Client: How does a small protein grip a mostly helical surface where greasy and aromatic side chains lie among charged ones? My target is a restriction endonuclease from Bacteroidales, or possibly one domain of it.

The target sequence: MKDVCQLTDGEKKIGKGICLDAKYLRGKSSANVLNKGKFVYNGDNIILVDGENSGEVFTVPQDGYMGSTFKQLWLSSVMWKPYILAFILFYKEELRNSKRGAAIPHLNKELFYNLLIGIPPLAEQKRIACQINNLFQLIK

The starting 70-residue minibinder: EPKMKAKKIGDYLIVTIKSKKSSLRLIYDLKTKKVVPRLYNKNGKKLEKKIEKKFGNDLSDLLEFFKYFV

Predicted complex (target, then binder):
Amino acid sequence: MKDVCQLTDGEKKIGKGICLDAKYLRGKSSANVLNKGKFVYNGDNIILVDGENSGEVFTVPQDGYMGSTFKQLWLSSVMWKPYILAFILFYKEELRNSKRGAAIPHLNKELFYNLLIGIPPLAEQKRIACQINNLFQLIK
Amino acid sequence: EPKMKAKKIGDYLIVTIKSKKSSLRLIYDLKTKKVVPRLYNKNGKKLEKKIEKKFGNDLSDLLEFFKYFV
């Protein structure tokens, strides 16, 4: 996993931009405006690393500053994005390190980087991702 | 959001995919490379196997992939 996917901090930037926090990305709030932070671009992937929904992945819908509970996902060019996102979903419950009732859940970064992922040819990655999606449609 | 789990028991890889309404269990024999899909409703009752033919040949590559997860 470490060789093909990394948790990154986006681009340090100064200037007006929309805050892409989890509430906004779920459509539950209006966006706040920030003057600096860790900037991400439309189409980037970001993952929650803190809170009850740690391990949830979003596709950034517009340029802006990612919220403090996020990390950006860097993906190697050898990876088909839906394939590696399905792999993260498969491990989401294990990656969500929840301590007994007093602790806020967080992403287990050590486990994340130490996960073993197969890297078949790109065409095979696309077929596997398609097959997983087809299975999800059958059990709706 | 569906949930996915895989478990190896002897020479079998068992992949379970769950939703709120149903679950799908794929039983993969690592020796013969044969896949048996089983579909269950939310009460755990096995449903009729109308989809069994659709899964047999197309899933071996996916299940070889899941072998590395266990």

Consultant: It has to cover nonpolar surface without stranding polar groups away from water. All the structures and binding effects here are computed, not measured. Each variant carries swaps in the binder and is compared with the baseline, the best design so far.

Client: In the binder's second helix, F65 touches target Y83 and I128, and F69 touches target F87, F90 and Y91. Are F65Y and F69L together expected to enhance or reduce affinity?

Consultant: Expected to reduce it, with no reliable pose. Leucine may cover the aromatic patch less well, but the two effects can't be separated.

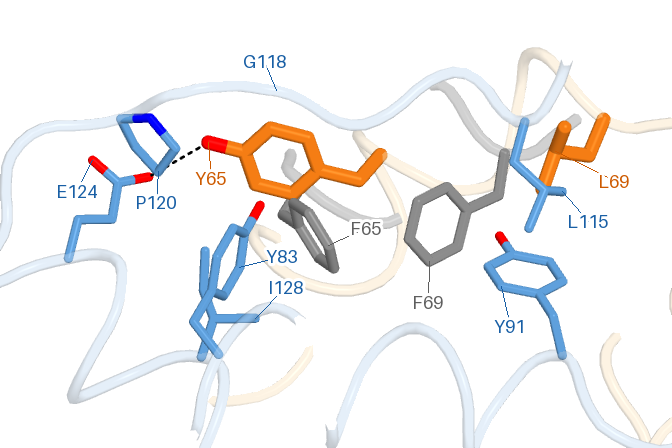
F65Y and F69L near target Y83, Y91 and I128, with old side chains gray, new ones orange and target residues blue. Throughout, dashed lines are the polar contacts of just the one model drawn; the description keeps to bonds found in a majority of the models.

Client: What's the predicted effect of F65Q alone, replacing that ring against target Y83 and I128?

Consultant: Negative. No convincing pose emerges, probably because a flexible amide replaces a broad packing surface.

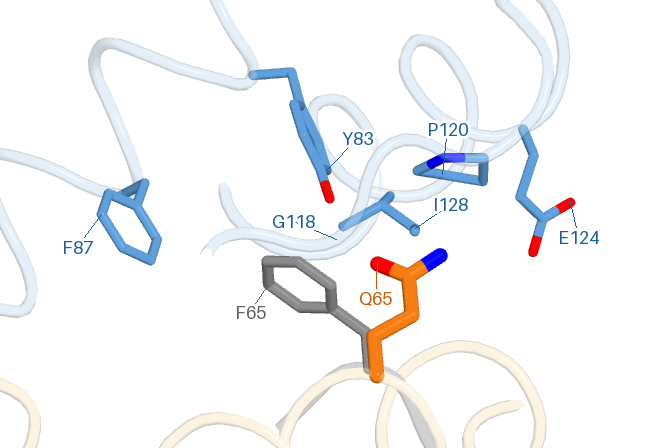
F65Q overlaid on the baseline pose, near target Y83 and I128.

Client: Strand residue L26 grazes target L135, and helical F66 rests on target F90. Should I expect L26N with F66R to boost binding?

Consultant: No, expect a steep decline, without a dependable pose. Either swap could hurt by putting a polar group against nonpolar surface.

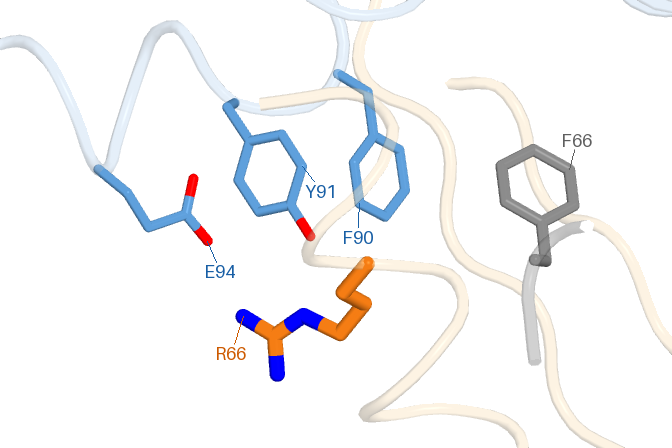
F66R overlaid on the baseline pose, near target F90, Y91 and E94.

Client: I17, in the second strand, contacts target L135, F136 and I139. Is I17D expected to strengthen or weaken binding?

Consultant: Expected to weaken it greatly. Its placement becomes uncertain, plausibly because those greasy neighbors cannot compensate a carboxylate for lost water.

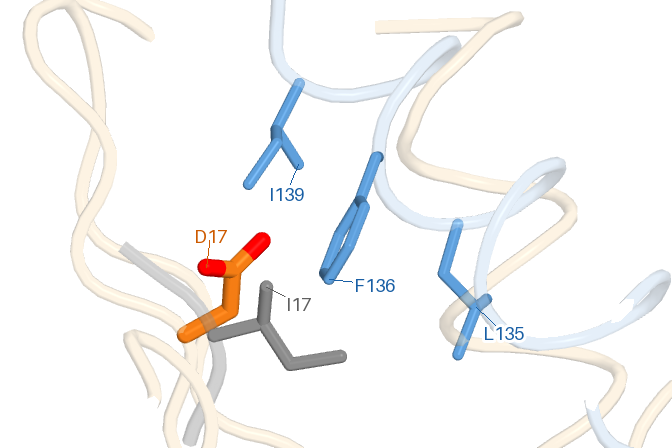
I17D overlaid on the baseline pose, near target L135, F136 and I139.

Client: Strand residue S22 hydrogen-bonds to the backbone of target I139, and I51 in the first helix brushes target L138. What's the forecast for S22D with I51D?

Consultant: Negative. There is no trustworthy pose. Losing a hydrogen-bond donor or adding charge beside a leucine could each contribute.

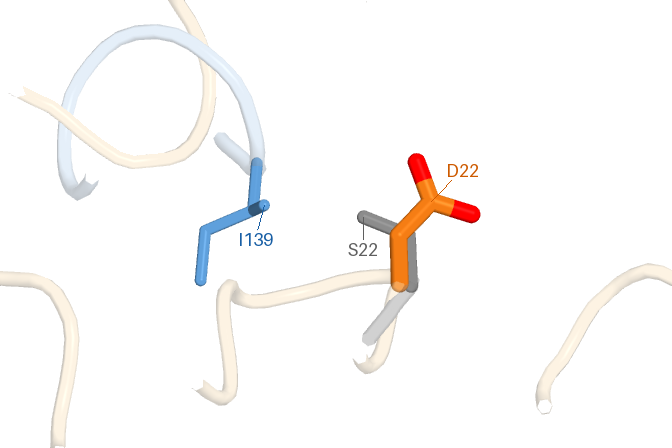
S22D overlaid on the baseline pose, near target I139.

Client: Loop residue P2 touches target F136. Strand residue S19 touches target I139 and hydrogen-bonds to its backbone. Should P2S with S19L help?

Consultant: No, expect a large drop and no settled pose. Leucine cannot make serine's hydrogen bond, though the proline's loss may matter too.

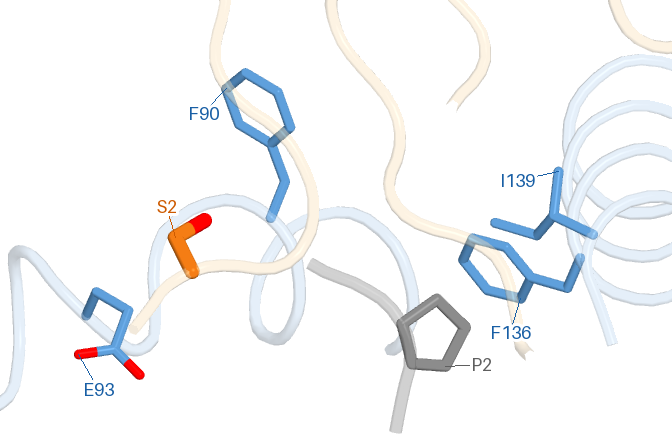
P2S overlaid on the baseline pose, near target F136 and I139.

Client: I17 sits against target L135, F136 and I139, while helical D61 has no steady partner. Are I17E and D61N expected to raise or lower affinity?

Consultant: Expected to lower it sharply, leaving the pose unresolved. Given I17D, I suspect the charge at 17, though it isn't isolated here.

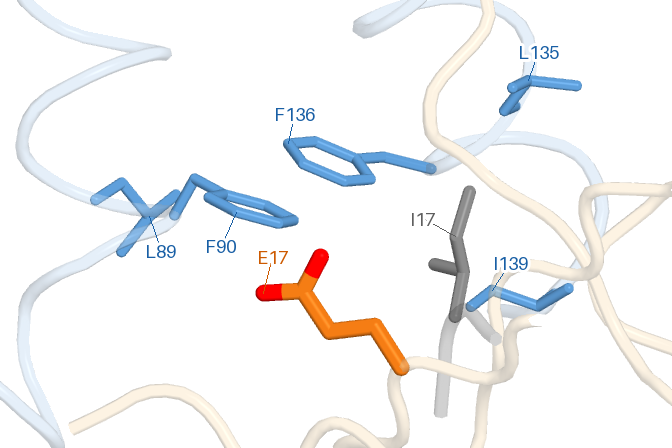
I17E overlaid on the baseline pose, near target L135, F136 and I139.

Client: What's the predicted effect of D61E, at that same unpartnered position in the second helix?

Consultant: Strongly positive, so this becomes the baseline. E61 reaches target Q131, and the pose shifts. Binder L13 and V15 meet target F90, binder L62 trades target Q131 and I132 for L135, and binder F65 leaves target Y83. The extra methylene may allow a better overall seating.

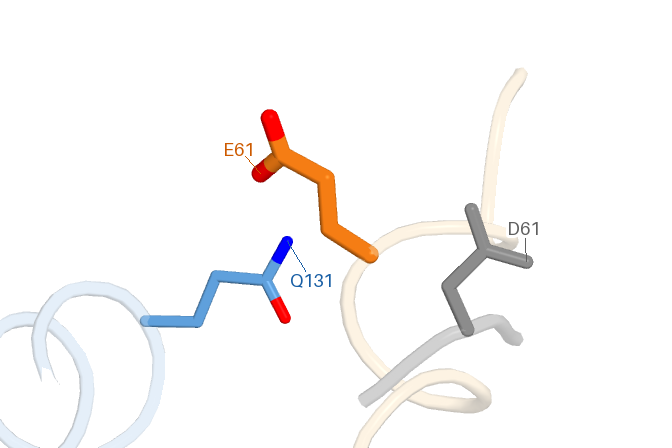
D61E beside target Q131, with the two designs superimposed.

Client: P2 still lies against target F136. Should I expect a boost from P2G?

Consultant: No, expect a decline. Glycine only skims target L89 and F136, although binder L24 gains target I139. Proline's packing or stiffness may be useful in this particular baseline.

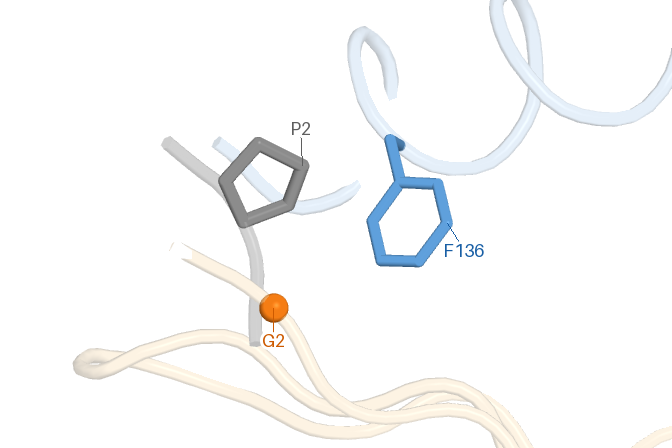
P2G beside target F136.

Client: S19 retains its packing and backbone hydrogen bond with target I139. Is S19A expected to enhance or reduce affinity?

Consultant: Expected to reduce it greatly. Alanine touches target I139 and K140, and binder L24 again reaches I139, but the hydrogen bond disappears. The hydroxyl seems to be what counts.

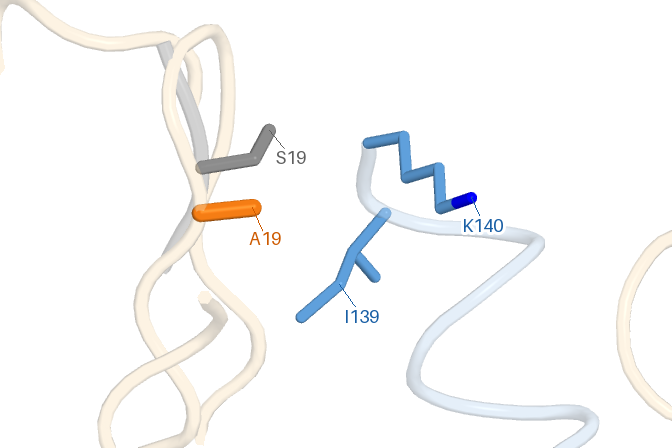
S19A beside target I139 and K140.

Client: I17 contacts target L135, F136 and I139, and F55 in the first helix touches target L135. E64 in the second forms a salt bridge with target R127, near the like-charged E124. What's the forecast for I17T, F55I and E64D?

Consultant: Strongly negative. T17 loses target F136, I55 merely grazes target L138, and D64 keeps the same charged neighbors. Thinner nonpolar packing is the likeliest cause.

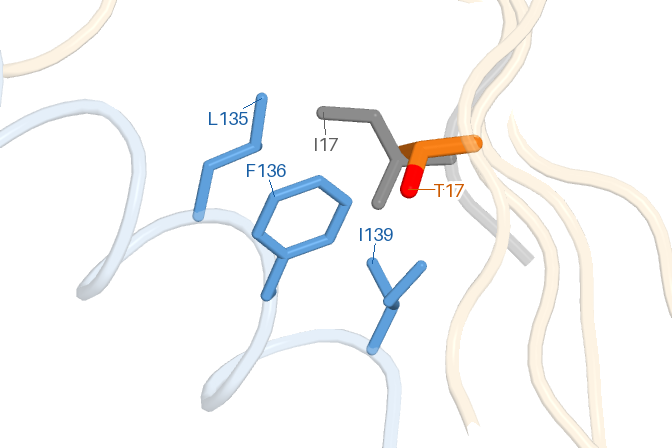
I17T beside target L135, F136 and I139.

Client: P2 touches target F136, strand residue M4 touches target L89, F90 and F136, and F65 now touches target F90 and I132. Should P2G, M4V and F65Y boost binding?

Consultant: Yes, a boost is likely, and all three enter the baseline. G2 skims target I139 and K140, V4 meets target F90, L135 and F136, and Y65 meets target I128 and Q131. Binder K3 forms a salt bridge with target E93, and binder K5 with E93 and E94. Binder L13 and V15 leave target F90, and binder I17 leaves target L135. P2G and F65Y each appeared in losing variants, so context seems to matter, and no single swap earns the credit.

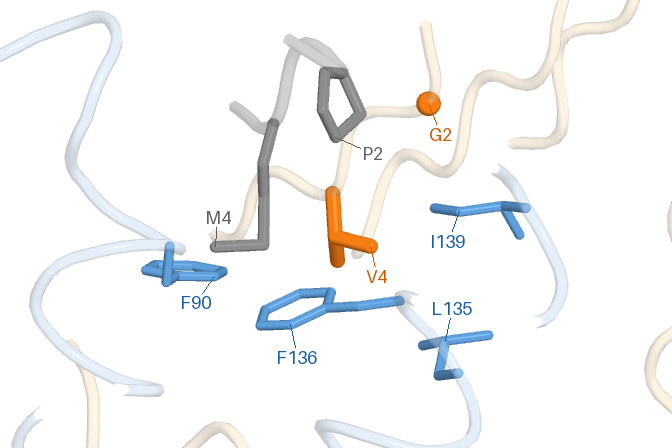
M4V and P2G near target F90, L135, F136 and I139, with the two designs superimposed.

Client: K50, in the first helix, touches target L138 and hydrogen-bonds to its backbone. F55 contacts target Q131, N134 and L135, and F66 contacts target F90, I132 and L135. Are K50I, F55Y and F66Q expected to strengthen or weaken binding?

Consultant: Expected to weaken it greatly, with no credible pose. Losing lysine's hydrogen bond and making two packing residues more polar are all plausible causes.

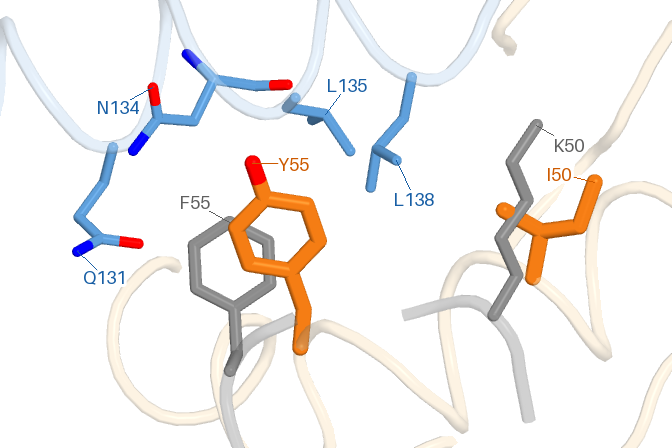
F55Y and K50I near target Q131, N134, L135 and L138.

Client: Strand residue K5 pairs with target E93 and E94, helical L47 brushes target I139, and F55 lies on target Q131, N134 and L135. What's the predicted effect of K5N, L47I and F55K?

Consultant: Strongly negative, and the pose is uncertain. Asparagine cannot form salt bridges, and lysine brings charge toward target L135, so either may be responsible.

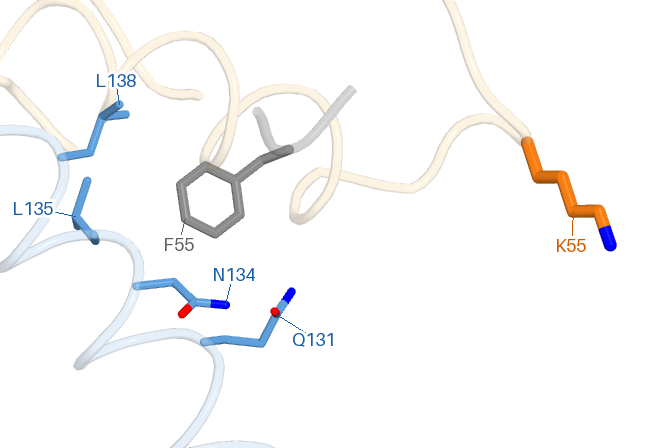
F55K overlaid on the baseline pose, near target Q131, N134, L135 and L138.

Client: F69 contacts target Y83, A86, F87, F90 and I132, and its backbone hydrogen-bonds to target Y91. Should I expect F69M to help?

Consultant: No, expect a steep decline. Methionine keeps the hydrogen bond but loses target Y83 and A86. Binder Y65 gains target R127, while binder K5 loses its salt bridges and binder Y68 stops packing against target G118. This pocket appears to need a broad, rigid ring, which would also fit F69L.

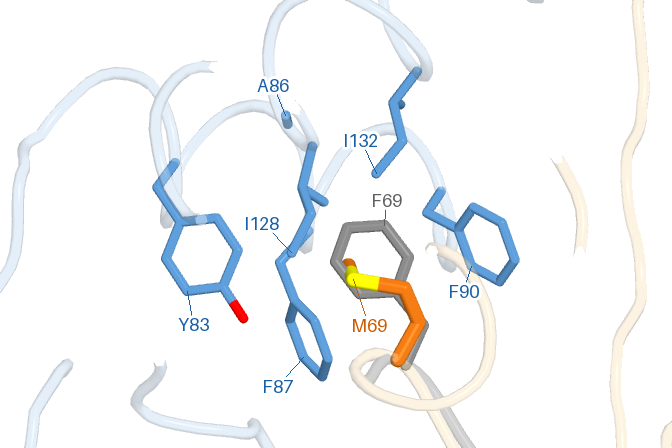
F69M among target Y83, A86, F87, F90 and I132.

Client: K5 pairs with target E93 and E94, and L62 touches target Q131. Helical Y68 lies on target G118, P120 and I128, with a backbone-to-backbone hydrogen bond to G118. Are K5R, L62E and Y68K expected to raise or lower affinity?

Consultant: Expected to lower it sharply, with no reliable placement. Two packing residues become charged, which may be costly, though arginine could contribute.

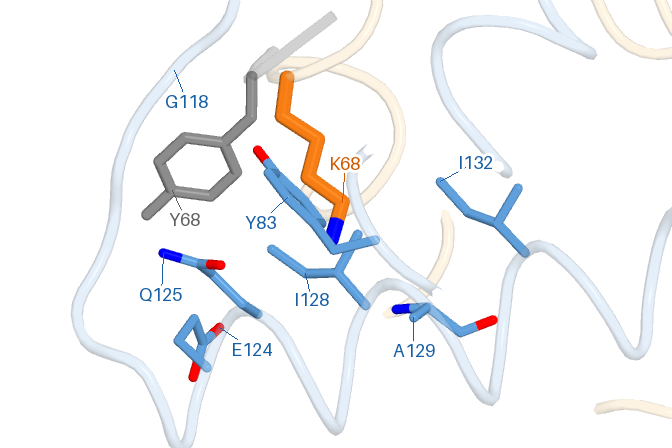
Y68K overlaid on the baseline pose, near target G118, E124 and I128.

Client: Loop residue E1 has no steady contact, and K3 packs against target E93 in a salt bridge. What's the forecast for E1S with K3S?

Consultant: Positive, so both join the baseline. S1 grazes target I139, and S3 grazes target E93, F136 and I139. Binder I17 regains target L135 and binder Y65 gains target E124, while binder I51 leaves target L138. The contacts don't clearly explain the gain, but the K3 salt bridge looks dispensable.

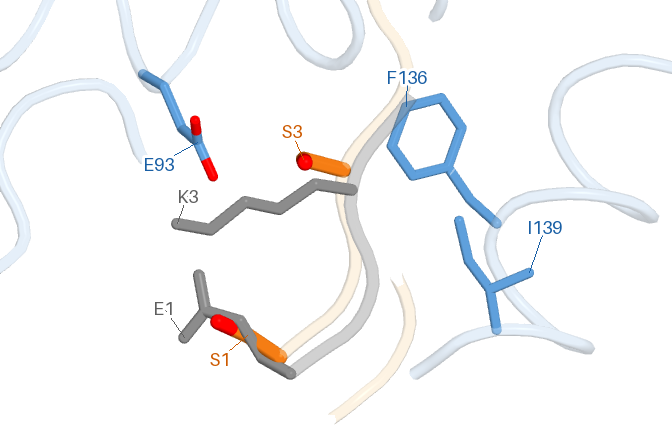
K3S and E1S near target E93, F136 and I139.

Client: K5 still pairs with target E93 and E94. Strand residue K18 brushes target I139, which S19 touches and hydrogen-bonds to. Should K5R, K18R and S19A boost binding?

Consultant: No, expect a decline. R5 touches target E94 without either salt bridge, R18 still only brushes target I139, and A19 keeps the packing without the hydrogen bond. Binder I17 also loses target L135, and binder L62 loses target Q131. The missing hydroxyl and salt bridges could both matter.

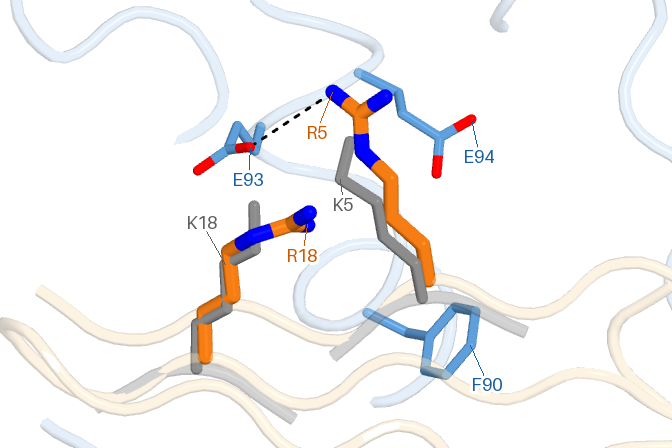
K5R and K18R, with target F90, E93 and E94.

Client: Which design comes out best?

Consultant: The one carrying E1S, P2G, K3S, M4V, D61E and F65Y. It is predicted to bind far better than the start, with a confidently modelled interface.

Its sequence: SGSVKAKKIGDYLIVTIKSKKSSLRLIYDLKTKKVVPRLYNKNGKKLEKKIEKKFGNDLSELLEYFKYFV

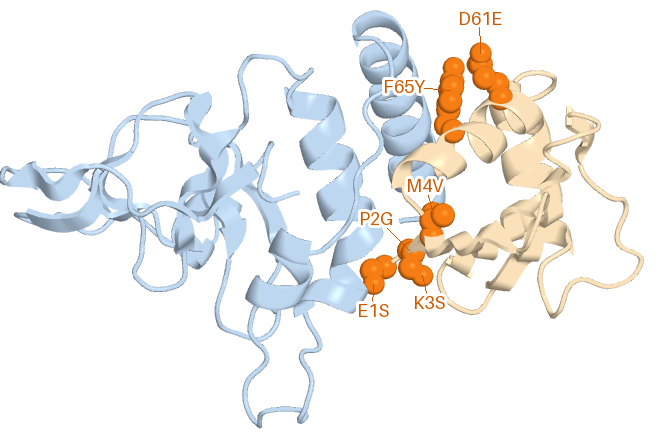
The final complex, with the target pale blue, the binder pale orange and side chains that differ from the start as orange spheres.

Client: So what does this target want from a binder?

Consultant: The predictions favor a nonpolar core with a few well-placed polar groups. Binder F69 fills the pocket around target Y83, F87 and F90, with binder V4, A6 and F66 also covering F90. Binder I17 covers target L135 and I139, binder F55 adjoins L135, and binder Y65 and Y68 lie against target I128 and E124.

At the edges, they favor serine at binder 19 for the backbone of target I139, and glutamate over aspartate at 61. Lysine at 5, facing target E93 and E94, and small residues at the binder's N-terminus also look useful, though only tested in combinations. Avoid charge at binder 17 and losing the hydroxyl at 19 or the rings at 65 and 69. Grouped swaps also argue against polar replacements at 55, 66 and 68.